A leucine set in a helix among arginines and other polar residues marks this site on an OsmC family protein from Lapidilactobacillus. The binder is a 124-residue nanobody, numbered sequentially along its chain. All structures and binding outcomes described here are computer predictions, not measurements.

Target: METLTFNQTANGLQNTQTETWTFKRGVGYAPVQALVSATAVCESYVYQEILTNSKINYTFEKTVVSYEREETGHVNPIKSMSVTFYLKGVPAEKQGLATRALRLVQANCPVSQSLNPNIQISETIIFDD

Starting nanobody: QVQLQESGGGLVQAGGSLRLSCAASGRTDDLVAMGWFRQAPGKEREFVAAVLLLLDRTYYADSVKGRFTISRDNAKNTVFLQMNSLKPEDTAVYYCAGDLSPHRLPSPEDVDYWGKGTQVTVSS

Computed backbone of the complex, before any changes:
Amino acid sequence: METLTFNQTANGLQNTQTETWTFKRGVGYAPVQALVSATAVCESYVYQEILTNSKINYTFEKTVVSYEREETGHVNPIKSMSVTFYLKGVPAEKQGLATRALRLVQANCPVSQSLNPNIQISETIIFDD
Amino acid sequence: QVQLQESGGGLVQAGGSLRLSCAASGRTDDLVAMGWFRQAPGKEREFVAAVLLLLDRTYYADSVKGRFTISRDNAKNTVFLQMNSLKPEDTAVYYCAGDLSPHRLPSPEDVDYWGKGTQVTVSS
């Protein structure tokens, strides 16, 4: 299992673990990490759109994505991704709706919709107050 | 807990129109999506249309695009399916679905709440 973290900044979601936009081994993104990063970030933006359109007050803190690869065979494609959104400032009475709204994320994310349907993607929220 | 009640089914000739209604009651403030599935005799229940309540977005199965329109009335917690240019192959029991979880293709297993269904019969 590998995990990537993207902090919300004024310049958008930023990876905490690489300093460069390159695919050079050991310097920037591995190709699998780039695919996982695109998925997690796309889902993060979709989720924020849903919250904003629903007039739910929030501060977006970060996204953490964990992924696993198939262990059998010779190619080892991505098996699953678990995307976790960290929010602050969501009123207690809105937290239930914010959680149910996660169900809308995959259908509205072009990146998630472009992936092999056998890849299991799940979304979770943490209210980090 | 949410209860769903369909209405508007019936018999219509091919080329005709029907409008289905689904009224939601109970804890409707927590709903994020509503939609329609249908089941013809001897076939699996299949997706027809959905509206995402939090995004004002609509989705349609390929077989009904351009002919069916899903809409809603927020004041009455009601969703409508306007079915135009009906074909005999549209004959089915139509089920209202609440809080469906659209992945790539909405599946009956992803639906939290079902209505009792309303029969639509399209004669040739």

That leucine, target L104, initially lies against binder V32, L52 and L54. CDR2 also reaches target E49, I50, N53 and N108, while binder aspartates pair with target R100 and R103. The starting nanobody is the first running best, and mutations always refer to the binder.

The first mutant combines H103Y and R104L in CDR3, and the predicted consequence is a loss of binding. No reliable pose emerges. Binder H103 only grazes the target, whereas R104 hydrogen-bonds to the backbone of target S112, Q113 and L115. A leucine side chain cannot make those bonds, which may explain the loss.

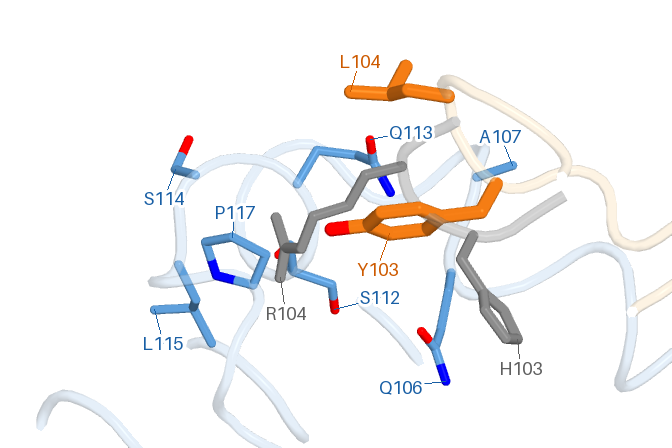
R104L and H103Y overlaid on the earlier pose, with old side chains gray, new ones orange and target residues, including A107, Q113 and L115, blue. The close-ups each come from a single predicted structure, whose polar contacts are dashed; a bond that most other predictions lack is treated as absent in the text.

With L52D and L54I in CDR2, predicted binding is stronger than for the running best. The aspartate keeps the contact with target L104 and adds a hydrogen bond to target N108. The isoleucine still lies against target I50 and L104, exchanging A101 for N53. Adding a polar bond while preserving nonpolar packing plausibly helps, and both mutations are carried forward.

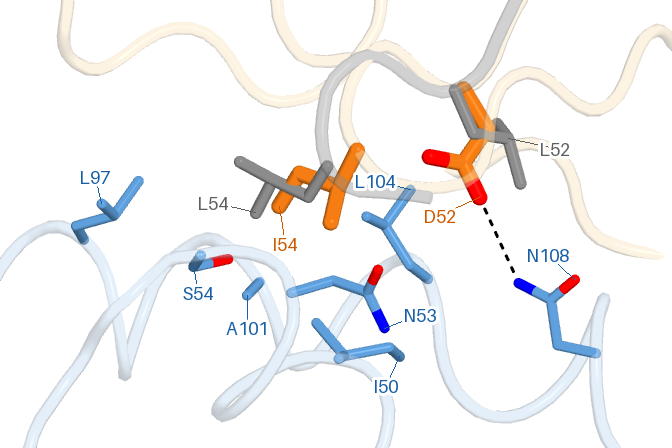
L54I and L52D beside target I50, N53, L104 and N108.

Under I54L and P102T, the modelled interaction is disfavoured. The restored leucine trades target N53 for S54 and A101, while the threonine in CDR3 gives up packing on target L104 for a backbone hydrogen bond to target R103. Binder D52 also loses its bond to target N108. These losses may outweigh the new contacts.

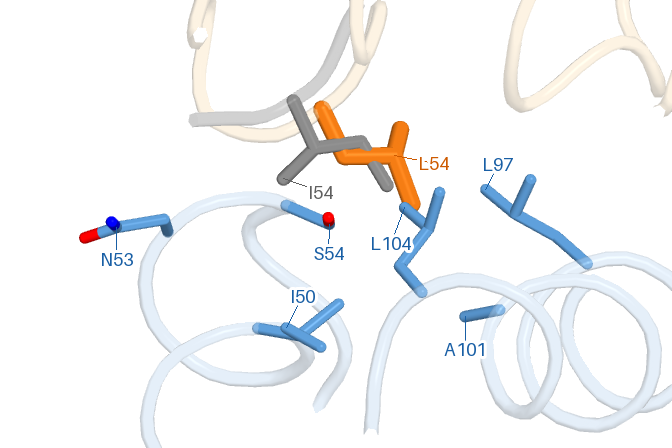
I54L among target I50, N53, S54 and L104.

D52V with L100Y computes as strongly negative for binding, and gives no dependable pose. Valine cannot reproduce the hydrogen bond from binder D52 to target N108, and tyrosine adds bulk at a CDR3 position that only brushes target R103. Either could be responsible.

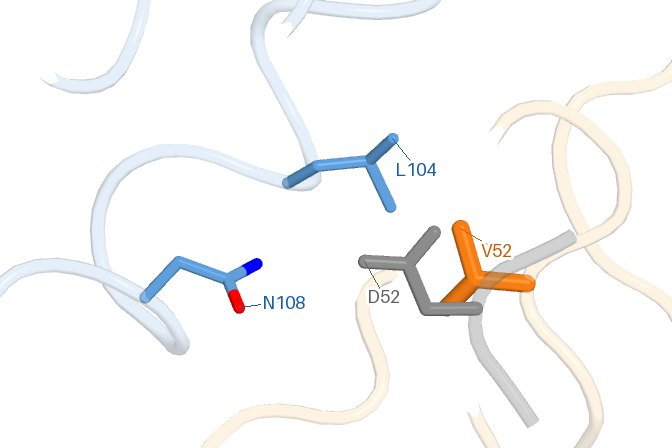
D52V near target L104 and N108.

After D52G and H103Y, the nanobody is predicted to bind more loosely. The tyrosine packs against target Q106, A107 and Q113 and hydrogen-bonds to the backbone of target S112, but glycine makes no lasting contact. Losing the aspartate's hold on target L104 and N108 appears to cost more than the ring supplies.

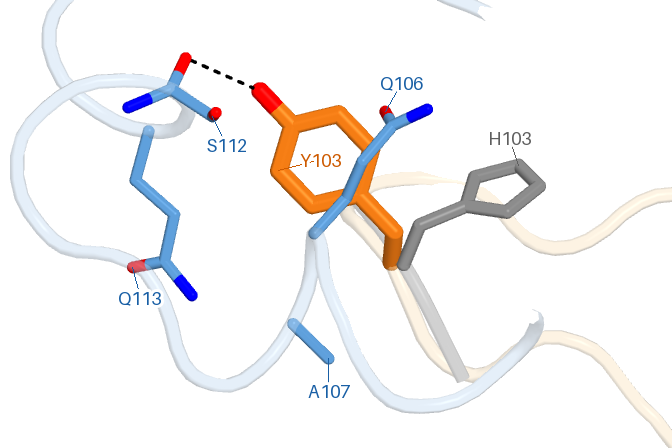
H103Y beside target Q106, A107, S112 and Q113.

For D30G in CDR1 and D99N in CDR3, the predicted consequence is little difference, and neither is kept. Both positions lose their salt bridges to target R100 but retain their backbone hydrogen bonds. Those charge pairs seem dispensable, perhaps because water competes well for exposed charges.

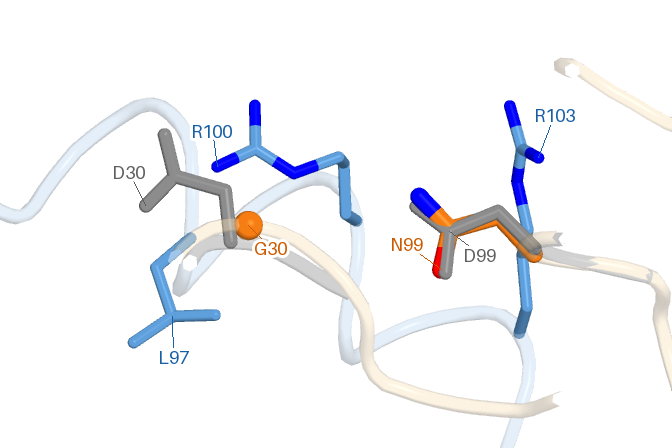
D30G and D99N near target R100 and R103.

With R104L and D112N in CDR3, predicted binding is weaker than for the running best. The arginine's bonds to the backbone of target S112, Q113 and L115 vanish, leaving a leucine that scarcely reaches Q113. The asparagine forfeits a salt bridge to target R103. Both mutations remove polar links, so their costs cannot be separated.

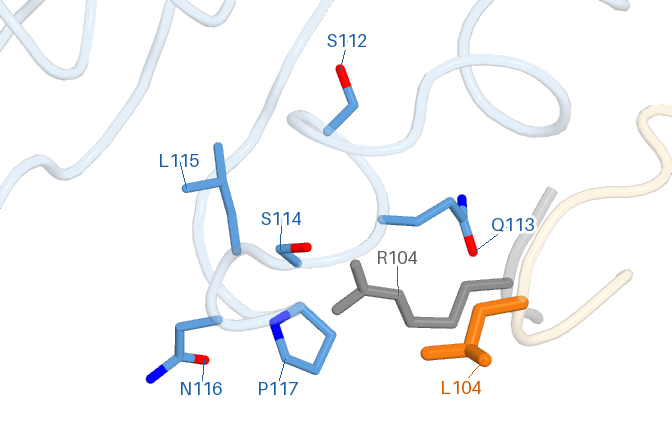
R104L beside target S112, Q113, L115 and P117.

Under Y59F and P102L, the modelled interaction is favoured. Phenylalanine in CDR2 stays against target A107, although the hydroxyl's bond to target N108 is gone. The leucine packs on target L104 and A107 and forms backbone hydrogen bonds with target R103 and A107. Unlike proline it has a backbone NH to donate, which may help seat CDR3 on the helix. Binder R57 also regains a salt bridge to target E49, and both mutations join the running best.

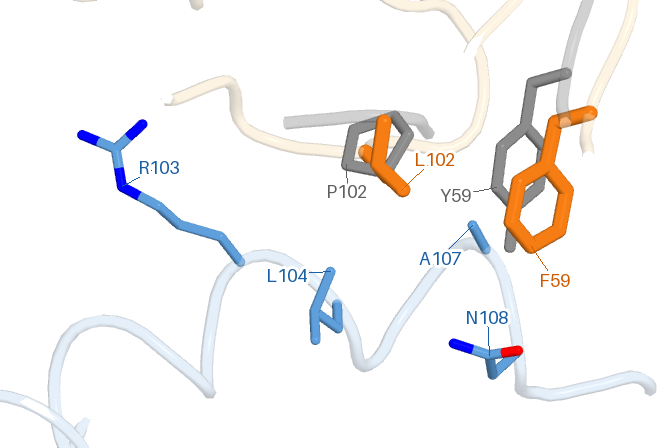
P102L and Y59F against target R103, L104, A107 and N108.

Computed against this running best, I54V with D99S is strongly negative for binding, with no convincing pose. Binder D99 by now only skims target R100 and R103, whereas I54 packs against target I50, N53 and L104. The shorter valine may underfill that space, although an effect of serine on CDR3 shape is also possible.

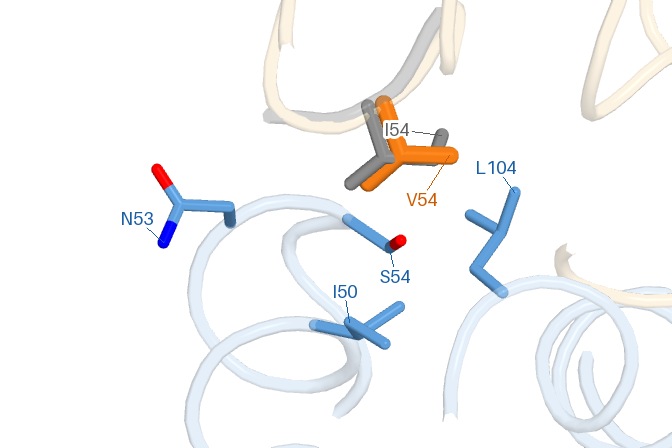
I54V overlaid on the earlier pose near target I50, N53 and L104.

After H103Y and L105R in CDR3, the nanobody is expected to bind more tightly, and both are carried forward. The tyrosine packs on target Q106 and the arginine on target P117, just as their predecessors do, so the contacts do not explain the gain. H103Y also appears in two mutants predicted to be weaker, which suggests that its partners there are at fault.

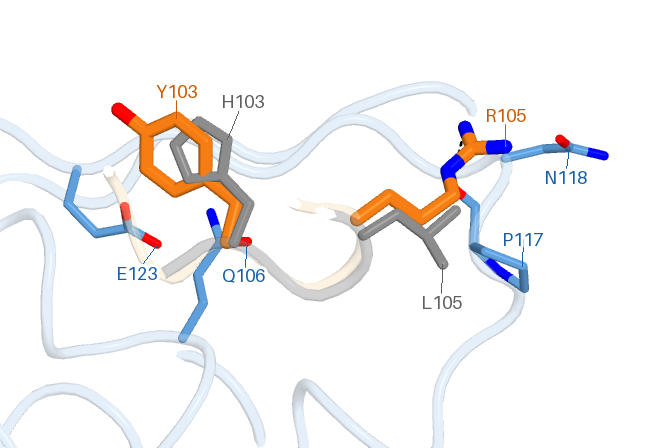
H103Y and L105R beside target Q106 and P117.

For I54P and L55V, the predicted consequence is a large loss. Proline keeps the isoleucine's packing partners, but the shorter valine no longer reaches target I50 or N108. Thinner packing, perhaps compounded by proline's constraint on the CDR2 backbone, could account for the result.

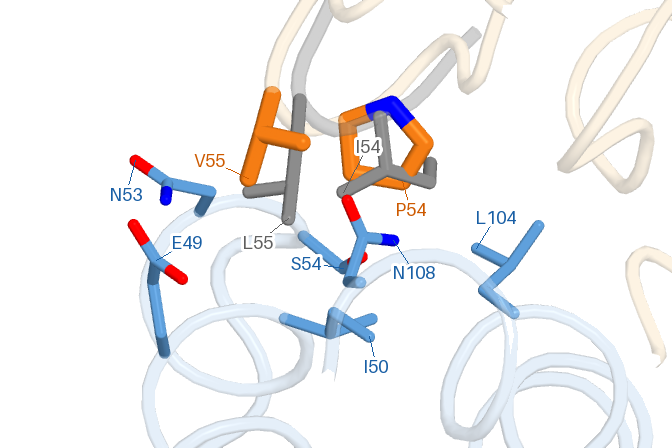
I54P and L55V facing target E49, I50, N53 and N108.

With D30Y and V32M in CDR1, predicted binding is about the same, and the running best stands. Tyrosine drops the salt bridge to target R100 but keeps the backbone bond. Methionine leaves target R103 and spreads over L97, R100, A101 and L104. Broader contact thus brings no evident net benefit.

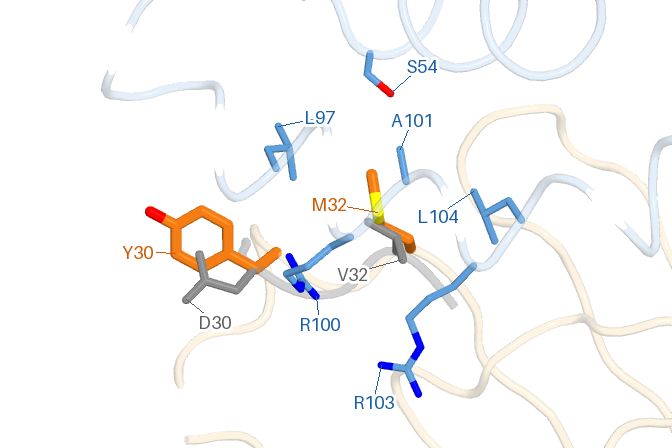
V32M and D30Y near target L97, R100, A101 and L104.

Under R57D and R105Y, the modelled interaction is strongly disfavoured. Tyrosine preserves the packing on target P117, but the aspartate in CDR2 loses both the salt bridge to target E49 and the hydrogen bond to target N108. Placing a negative charge near that glutamate is the likelier cause.

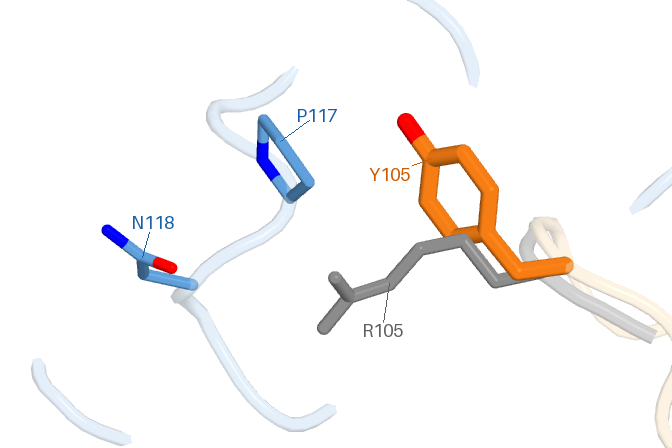
R105Y beside target P117 and N118.

L55Y with Y103L computes as strongly negative for binding. The new tyrosine keeps the leucine's packing partners and adds hydrogen bonds to target E49 and I50, while binder L103 still touches target Q106. However, binder I54 loses target I50, and binder R57 loses its salt bridge. The large ring may be displacing its CDR2 neighbours.

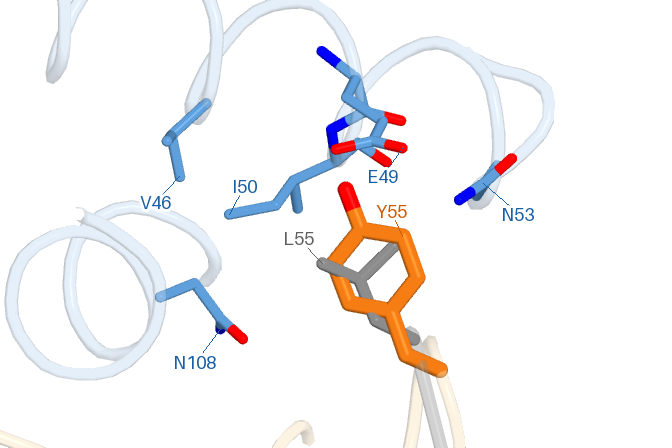
L55Y among target E49, I50, N53 and N108.

After I54H and F59K, the nanobody is predicted to bind far more loosely. Histidine hydrogen-bonds to target N53 and S54 but brings a polar ring against target I50 and L104. Lysine abandons the packing on target A107, and binder R57 loses its bond to target N108. Polar groups seem to be poor substitutes at these nonpolar contacts.

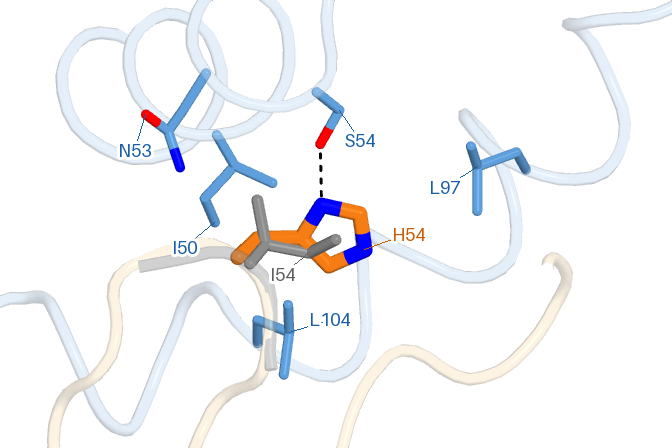
I54H beside target I50, N53, S54 and L104.

For I54N and L102D, the predicted consequence is a large loss, and no trustworthy pose is found. Both mutations replace aliphatic side chains that pack on target L104. Burying an amide and a carboxylate there would probably cost hydration with little in return.

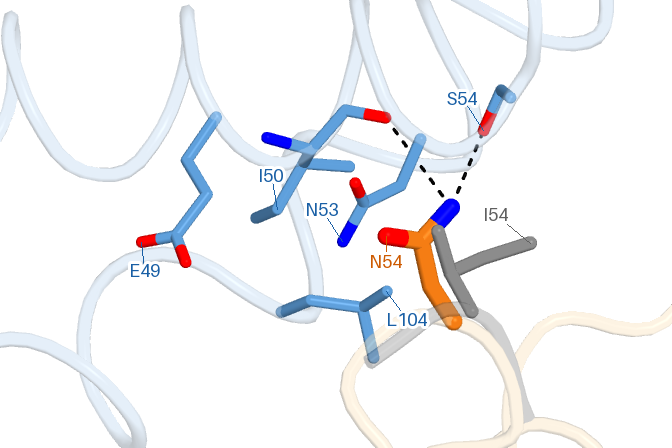
I54N near target I50, N53 and L104.

The best design overall carries L52D, L54I, Y59F, P102L, H103Y and L105R. Its interface is modelled with confidence, and its predicted binding is far better than that of the starting nanobody.

Final nanobody: QVQLQESGGGLVQAGGSLRLSCAASGRTDDLVAMGWFRQAPGKEREFVAAVDLILDRTFYADSVKGRFTISRDNAKNTVFLQMNSLKPEDTAVYYCAGDLSLYRRPSPEDVDYWGKGTQVTVSS

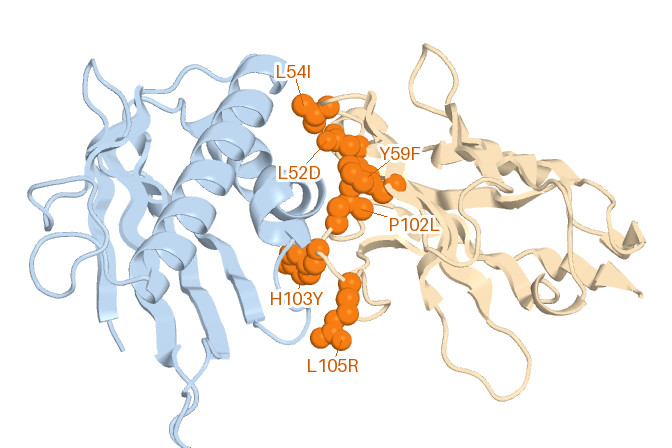
The final complex, with the target pale blue, the binder pale orange and side chains that differ from the start as orange spheres.

Because mutations come in pairs, individual preferences remain inferences. The predictions favour a nonpolar core over target I50, L104 and A107, formed by binder I54, L55, F59 and L102. Around it they favour well-placed polar groups on the binder: D52 for target N108, R57 for target E49 and N108, R104 for the target backbone from S112 onward, and possibly D112 for target R103. Binder Y103 and R105 are favoured together, for unclear reasons, while CDR1 tolerates change and salt bridges to target R100 appear optional. The changes to avoid are shrinking or enlarging the aliphatic side chains at binder positions 54 and 55, making the core polar, reversing the charge at position 57, and removing the hydrogen-bonding side chains at positions 52 and 104.